# Nanobody variants against a methylated-DNA methyltransferase DNA binding domain

The target was the methylated-DNA-[protein]-cysteine S-methyltransferase DNA binding domain-containing protein from Bacteria candidate phyla.

Target sequence: MPKLKDQVITIVSWIPRGTVVSYGQVALIAGMPRAARQVGWLLGHMAESVNVPWWRVINNSGRISIKNSDFTLLDQKVRLENEGIKVSNDCTLNIEKYRFRPNKSFYKRFQLPTTYITYLITRYQL

Starting nanobody (VHH), numbered sequentially rather than by an antibody scheme: QVQLQESGGGLVQAGGSLRLSCAASGRTLDLLAVGWYRQAPGKEREFVATIISEDGTLRADSVKGRFTISRDNAKNTVYLQMNSLKPEDTAVYYCAANEYGRNGLSFSDERAYDYWGQGTQVTVSS

Here is the predicted structure of the unmutated complex.
């Protein structure tokens, strides 16, 4: 059952222009809080037929870290800068300044339990 | 309720282009995943492409590099631009939509879609 891949595609597709999330945040929204490494792997190995704004997903430290042979750190930096996100020359950014913090209606699209949504918002300020 | 109306089908020579439109009423497209499926005579319906948001798209491998899906939220319309058409593309093309994400189902799975149009015929002559 390809649950995580399809959820990653959907979640990442909804990250607004000019914002970022961490790999762990994507995993949390997918209902699989321990799957951050799998999210990173999936984003690095998407088929050519899948177009998602992968550049909006970064390390929770604020470091951009694309692990794909088709794209460089410069490619990710340029894409983020075109969206108005300031990326330092050392490939870091202030993630808390640009972090996407969804509202409840966003979470309802993924049919997550209400108690889990409340937990994400209160515990992780997401 | 969402209602979908396809248009833009017709007869075209191989190598030609067509643009299909899927107009939605009753709901804005910024709340929907919208996809295209096609069915040739005697065959099962197959996935062509879907758009999940303004930045997320998927396409079947068979149409990669030839078909582009896009949306115009002001007109509540999704487009399928079909270039380099082949006789194998001959089919009835259906627009489909899902106003809520479905956990565990791929957007390339027709069971993910709640609303379907009536279809528009595309015929590619050799």
């Amino acid at each position: 059952m390809p649950k995580l891949k399809d959820q990653v595609i959907t979640i990442v597709s909804w990250i607004p222009r000019g914002t970022v999330v961490s790999y762990g945040q994507v995993a949390l929204i997918a209902g699989m809080p321990r799957a951050a490494r799998q999210v990173g792997w999936l984003l690095g190995h998407m088929a050519e037929s899948v177009n998602v704004p992968w550049w909006r997903v970064i390390n929770n430290s604020g470091r951009i870290s694309i692990k794909n042979s088709d794209f460089t750190l410069l490619d990710q930096k340029v894409r983020l800068e075109n969206e108005g996100i300031k990326v330092s020359n050392d490939c870091t950014l202030n993630i808390e300044k640009y972090r996407f913090r969804p509202n409840k209606s966003f979470y309802k699209r993924f049919q997550l339990p209400t108690t889990y949504i409340t937990y994400l918002i209160t515990r992780y300020q997401l | 309720q969402v209602q979908l109306q396809e248009s833009g089908g017709g007869l075209v020579q191989a190598g030609g282009s067509l643009r299909l439109s899927c107009a939605a009423s009753g709901r804005t497209l910024d709340l929907l995943a919208v996809g295209w499926y096609r069915q040739a005579p005697g065959k099962e319906r197959e996935f062509v492409a879907t758009i999940i948001s303004e930045d997320g798209t998927l396409r079947a491998d068979s149409v990669k590099g030839r078909f582009t899906i896009s949306r115009d939220n002001a007109k509540n319309t999704v487009y399928l631009q079909m270039n380099s058409l082949k006789p194998e593309d001959t089919a009835v093309y259906y627009c489909a939509a899902n106003e809520y994400g479905r956990n565990g189902l791929s957007f390339s799975d027709e069971r993910a879609y709640d609303y379907w149009g009536q279809g528009t015929q595309v015929t590619v002559s050799s």

All structures and effects on binding came from a predictive model, and none was measured.

## The CDR3 and CDR2 contacts

Round 1 tested Asn103Pro in CDR3, and the predicted effect on affinity was detrimental. Asn103 had formed a hydrogen bond with Gln7 on a target helix, whereas the proline variant could not be placed reliably. Proline has no polar side chain and restricts the backbone, so either the lost bond or a reshaped loop may have been responsible. The starting design remained the baseline.

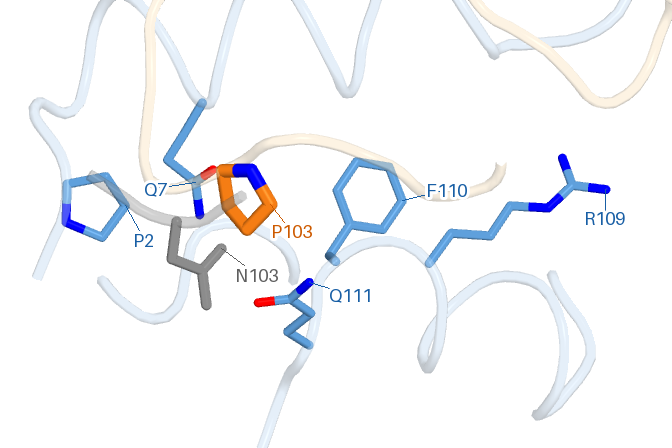
Asn103Pro near target Gln7, Arg109 and Gln111, with the old side chain in gray, the new one in orange and target residues in blue. In every panel, a dashed line is a polar contact in that particular model; the description keeps to bonds found in a majority of the models.

Round 2 combined Ile52Arg in CDR2 with Phe107Trp in CDR3, and owing to the pair, the modelled complex weakened. Ile52 had rested against target Ser13 and Trp14, and Phe107 against target Thr10. The variant had no dependable binding orientation. Both replacements were larger and one was charged, which may have suited this helix face poorly, but their effects could not be separated. Neither was kept.

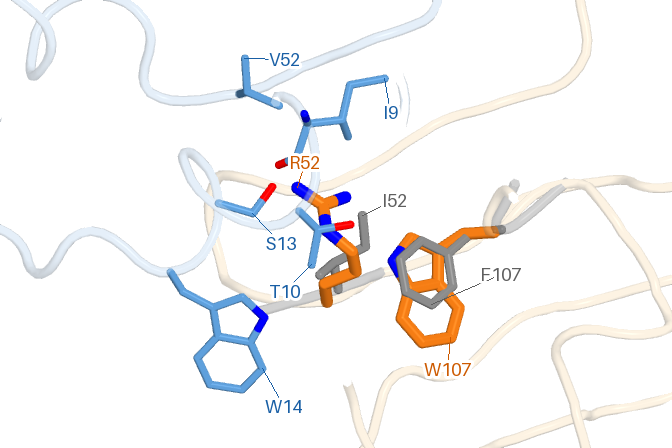
Ile52Arg and Phe107Trp with target Ile9, Thr10, Ser13 and Trp14.

In round 3, the model estimated that Thr57Tyr in CDR2 boosted binding greatly. Thr57 had held target loop residue Asn51 through a hydrogen bond between their backbones. Tyrosine preserved that bond and also packed against Asn51, while binder Tyr100 gained contact with target Trp14. The broad ring probably covered surface that threonine was too short to reach. This variant became the baseline.

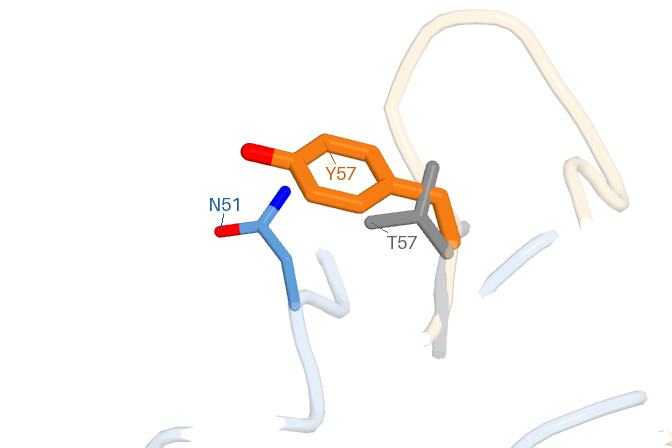
Thr57Tyr beside target Asn51.

## CDR1 and the target's Ser49 to Pro53 loop

Round 4 made Leu31Tyr in CDR1, and the binder was predicted to bind the target about equally well. Leu31 had only grazed target Arg109, and the tyrosine found no consistent partner. In this setting the position appeared to contribute little, and leucine stayed.

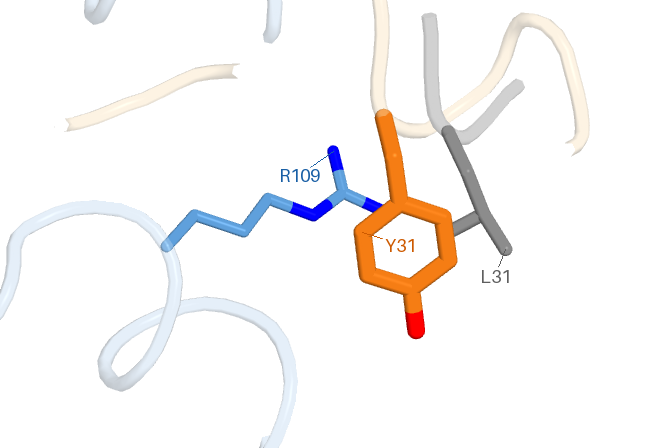
Leu31Tyr near target Arg109.

In the Gly56Thr variant of round 5, predicted recognition of the target was far poorer. This CDR2 glycine had lightly touched target Ser13, Asn51 and Val52, whereas threonine packed against Ser13, Val52 and Pro53. Binder Asp55 gained contact with target Trp55, and binder Asp61 a hydrogen bond to target Ser49.

However, binder Ser53 lost its hydrogen bond to the target's Ser13 backbone, and Asp55 lost both its salt bridge to target Arg17 and its packing with target Pro53. The branched side chain probably pushed its neighbours out of more valuable interactions. Glycine was retained.

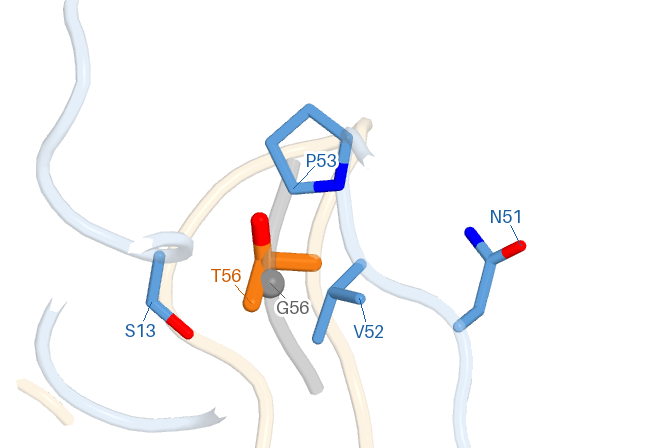
Gly56Thr among target Ser13, Asn51, Val52 and Pro53.

When Leu58Asp in CDR2 and Gly104Asp in CDR3 were introduced into the baseline in round 6, computed binding declined sharply. Leu58 had packed against target Val50, and Gly104 had just reached target Pro2. The model found no convincing arrangement for the variant. A carboxylate beside valine would trade a hydrophobic contact for a desolvation cost, though losing glycine's flexibility could also have mattered. Both substitutions were dropped.

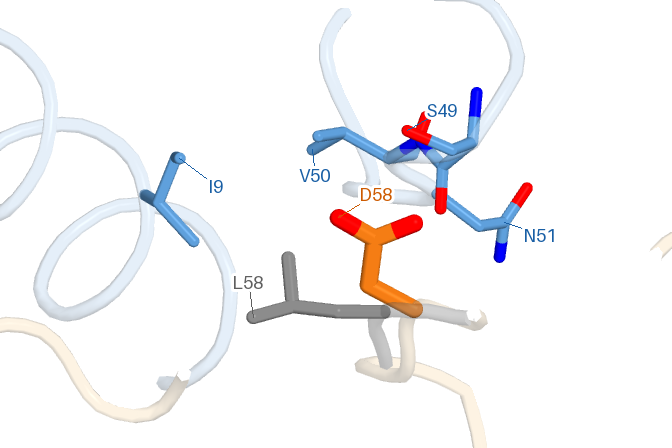
Leu58Asp with target Ile9, Ser49, Val50 and Asn51.

## CDR3 and CDR1 around target Trp14 and Arg109

Round 7 tested Tyr100Arg in CDR3, with essentially no effect on affinity expected. Tyr100 had lain against target Trp14, while arginine only brushed Trp14 and Arg109. The backbone of binder Arg102 also lost a hydrogen bond to target Gln111. These losses carried no clear penalty, suggesting that the ring was not indispensable. The baseline kept Tyr100.

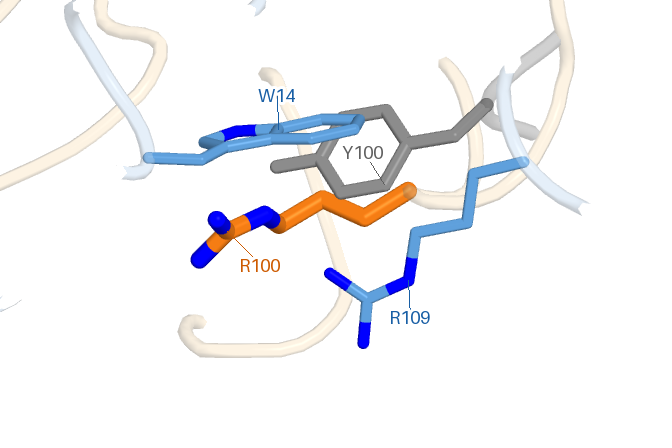
Tyr100Arg beside target Trp14 and Arg109.

Owing to Tyr100Leu in round 8, the predicted complex weakened. Leucine packed against target Trp14 as tyrosine had, so the contacts did not explain the result. Since arginine had been tolerated, the position may have preferred a long side chain with a polar end over a purely hydrophobic one. Tyr100 again stayed.

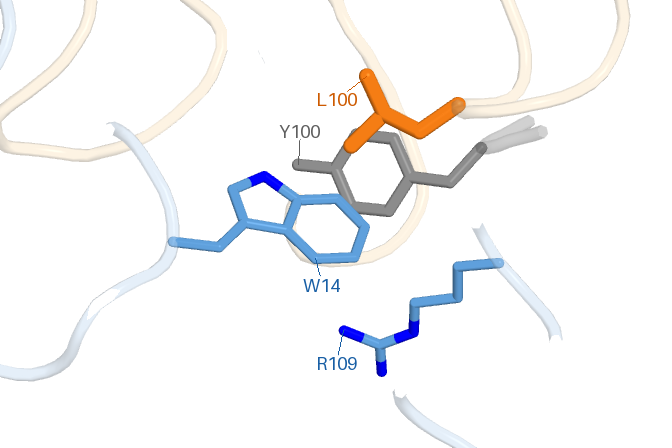
Tyr100Leu beside target Trp14 and Arg109.

In round 9, the model estimated that Gly101Tyr in CDR3 boosted binding. Glycine had offered backbone hydrogen bonds to target Arg109 and Gln111. Tyrosine kept the first and laid its side chain against target Asp6, Gln7, Thr10 and Phe110, plausibly filling vacant space between two helices.

Elsewhere, binder Asp30 gained a salt bridge to target Arg109, and binder Leu32 settled against target Thr10 and Trp14. Binder Tyr100 lost its packing with Trp14, and binder Arg102 its backbone bond to Gln111. Gly101Tyr joined Thr57Tyr in the baseline.

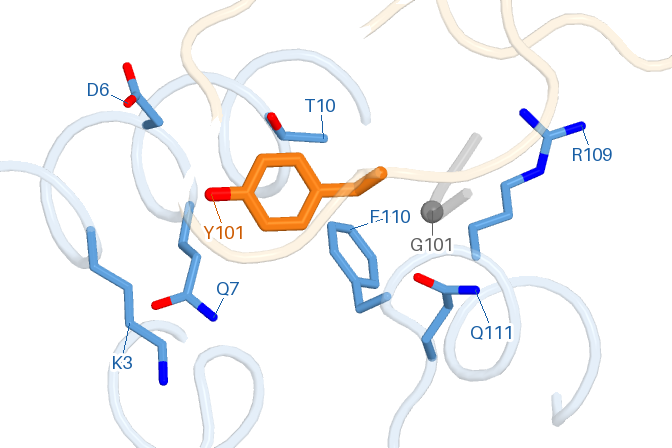
Gly101Tyr with target Asp6, Gln7, Thr10, Arg109, Phe110 and Gln111.

Round 10 made Leu31Tyr on this baseline, and the binder was expected to bind about as well as before. Where leucine had skimmed target Trp14 and Arg109, tyrosine now packed against both and against Phe106. Binder Ile52 gained a backbone hydrogen bond to Trp14, and binder Ser53 packed against target Ser13.

In exchange, the binder lost the Asp30 salt bridge and the Leu32 packing, and its Arg27 came close to the similarly charged target Arg109. The gains and losses may have cancelled, and the substitution was not adopted.

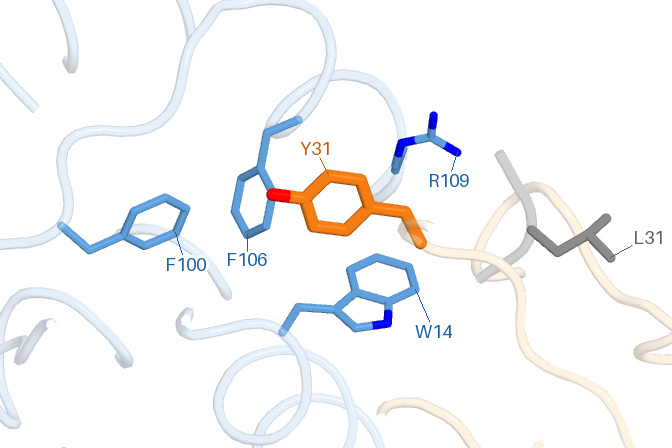
Leu31Tyr with target Trp14, Phe100, Phe106 and Arg109.

## Side chains facing target Asn51 and Trp14

In the Tyr57Thr variant of round 11, computed recognition of the target was poorer. Threonine preserved the backbone bond to target Asn51 but gave up the packing against it. Binder Ile52 gained a backbone bond to target Trp14, while binder Asp30, Asp55 and Tyr100 lost interactions with target Arg109, Asn51 and Gln111, respectively. The reversal agreed with round 3 in pointing to the value of the ring, and Tyr57 was retained.

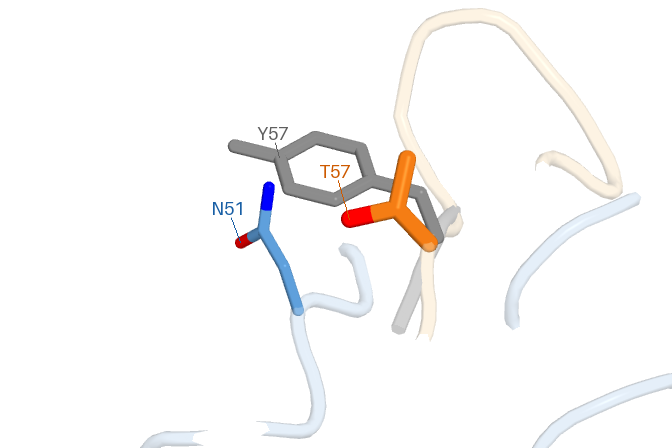
Tyr57Thr beside target Asn51.

When Ile52Tyr was introduced into CDR2 of the baseline in round 12, predicted binding declined steeply. Isoleucine had fitted against target Ser13 and Trp14, but the tyrosine variant yielded no trustworthy complex. The site probably had too little room for a long, rigid side chain. Limited space would also fit round 2, although arginine had not been tested alone. Ile52 stayed.

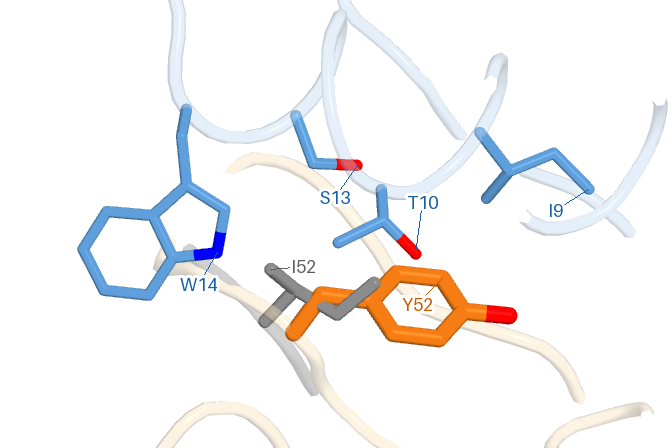
Ile52Tyr with target Ile9, Thr10, Ser13 and Trp14.

Round 13 paired Leu31Tyr with Leu32Met in CDR1, and the predicted effect on affinity was beneficial. Tyr31 replaced leucine's glancing contacts with packing against target Trp14, Phe106 and Arg109. Met32 only grazed Trp14, where Leu32 had packed against both Thr10 and Trp14. Binder Ile52 and Tyr101 gained backbone bonds to target Trp14 and Gln111, respectively, and binder Ser53 packed against target Ser13. Binder Asp30 lost its salt bridge, and Tyr100 its packing with target Arg109 and Gln111.

Leu31Tyr alone had been neutral on the same baseline, so methionine made the difference in its presence. The flexible chain may have helped accommodate the ring, but Leu32Met was never tested by itself. Both substitutions entered the baseline.

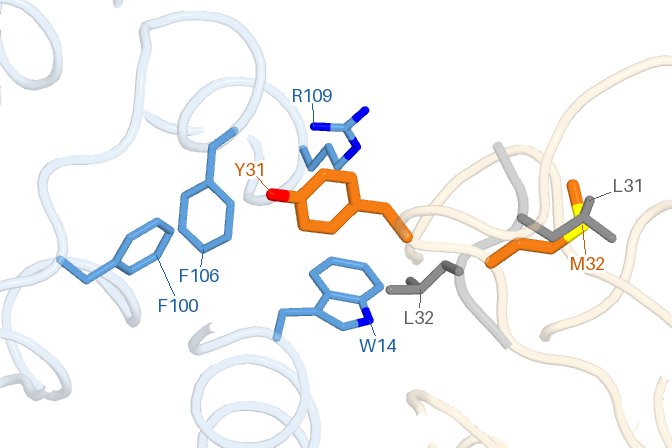
Leu31Tyr and Leu32Met with target Trp14, Phe100, Phe106 and Arg109.

## Contacts at target Ser13, Ser49 and Phe110

Round 14 combined Ser53Ile and Arg59Ser in CDR2, and owing to these, the modelled complex weakened greatly. Ser53 had packed against target Ser13 and hydrogen-bonded to its backbone, while Arg59 had paired backbone to backbone with target Ser49. The variant could not be positioned with any certainty. Isoleucine added bulk and lacked serine's hydroxyl, a plausible cause, although removing the arginine might also have contributed. The baseline was unchanged.

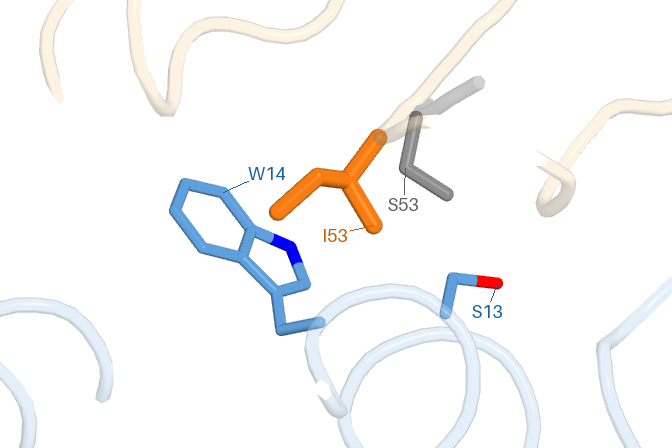
Ser53Ile beside target Ser13 and Trp14.

Round 15 made Leu58His in CDR2, and the binder was predicted to bind far worse. Leucine had bridged target Ile9 and Val50, whereas histidine lay against Ser49 and Val50. Binder Glu99 and Tyr101 gained backbone bonds to target Arg109, but those from binder Asp55 to target Asn51 and from Tyr101 to target Gln111 disappeared. The polar ring probably matched this aliphatic patch poorly, consistent with the aspartate-containing pair in round 6. Leu58 was kept.

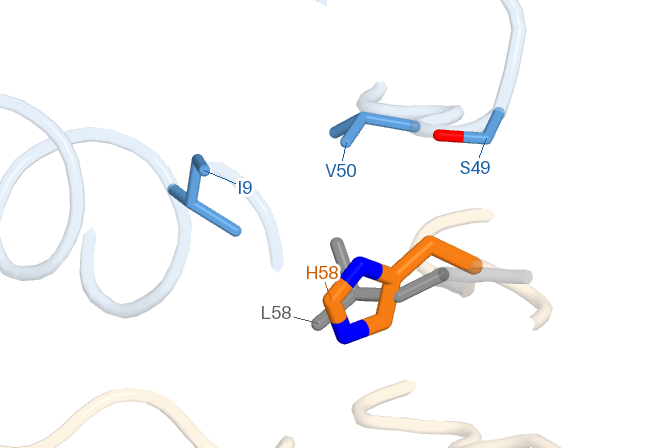
Leu58His with target Ile9, Ser49 and Val50.

In the round 16 variant, carrying Arg59Thr in CDR2 and Tyr101Glu in CDR3, predicted recognition was much poorer. Thr59 preserved the backbone bond to target Ser49. Glu101 still contacted target Phe110 and Gln111 and added a backbone bond to Arg109, but packed against Gln7 in place of Thr10. Binder Asp55 lost its backbone bond to target Asn51.

Replacing a ring with a negative charge near target Asp6 may have been costly. However, both variants lacking Arg59 fared badly, so a role for that side chain could not be excluded. Neither substitution was kept.

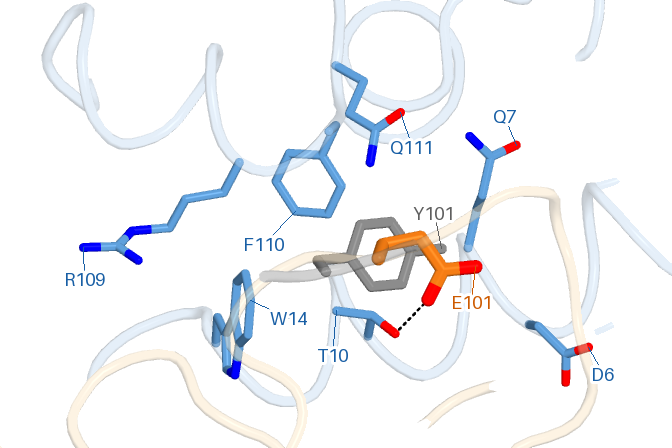
Tyr101Glu with target Asp6, Gln7, Thr10, Arg109, Phe110 and Gln111.

## The whole interface

The best design was that of round 13, which carried Leu31Tyr, Leu32Met, Thr57Tyr and Gly101Tyr. Its interface was confidently modelled, and its predicted binding was far better than that of the starting nanobody.

Final sequence: QVQLQESGGGLVQAGGSLRLSCAASGRTLDYMAVGWYRQAPGKEREFVATIISEDGYLRADSVKGRFTISRDNAKNTVYLQMNSLKPEDTAVYYCAANEYYRNGLSFSDERAYDYWGQGTQVTVSS

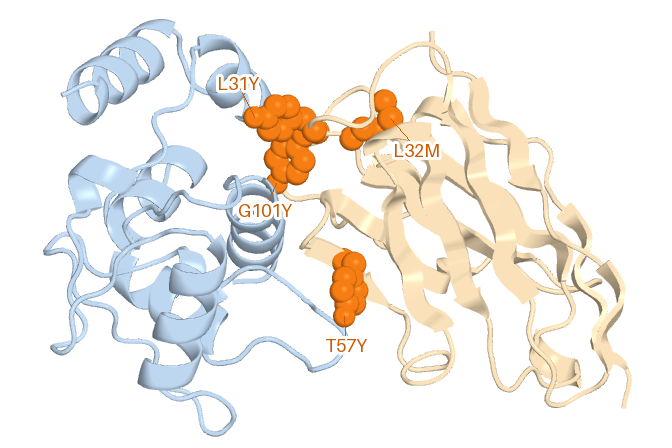
The final complex, with the target in pale blue, the binder in pale orange and side chains that differ from the start as orange spheres.

The predictions favored tyrosine where a ring could add packing: at binder position 57 against target Asn51, and at 101 against target Thr10 and Phe110. At 31, facing target Trp14, Phe106 and Arg109, it helped only alongside Met32. Much of CDR2 called for smaller residues, with isoleucine at 52 against target Ser13 and Trp14, a hydrogen-bonding serine at 53, glycine at 56 and hydrophobic leucine at 58 against target Ile9 and Val50.

The favored design also held salt bridges from binder Glu54 and Asp55 to target Arg17, from Asp55 to target Arg56, and from framework Lys64 to target Glu48, although these binder positions were never varied.

In the binder, the predictions argued against extra bulk at 52 or 56, a polar residue at 58, leucine at 100 and proline at 103. Ser53, Arg59, Gly104 and Phe107 seemed safest left alone, and glutamate best avoided at 101, though that evidence came only from paired substitutions. Added contacts were not enough by themselves, and had to be weighed against the interactions that neighbouring residues lost.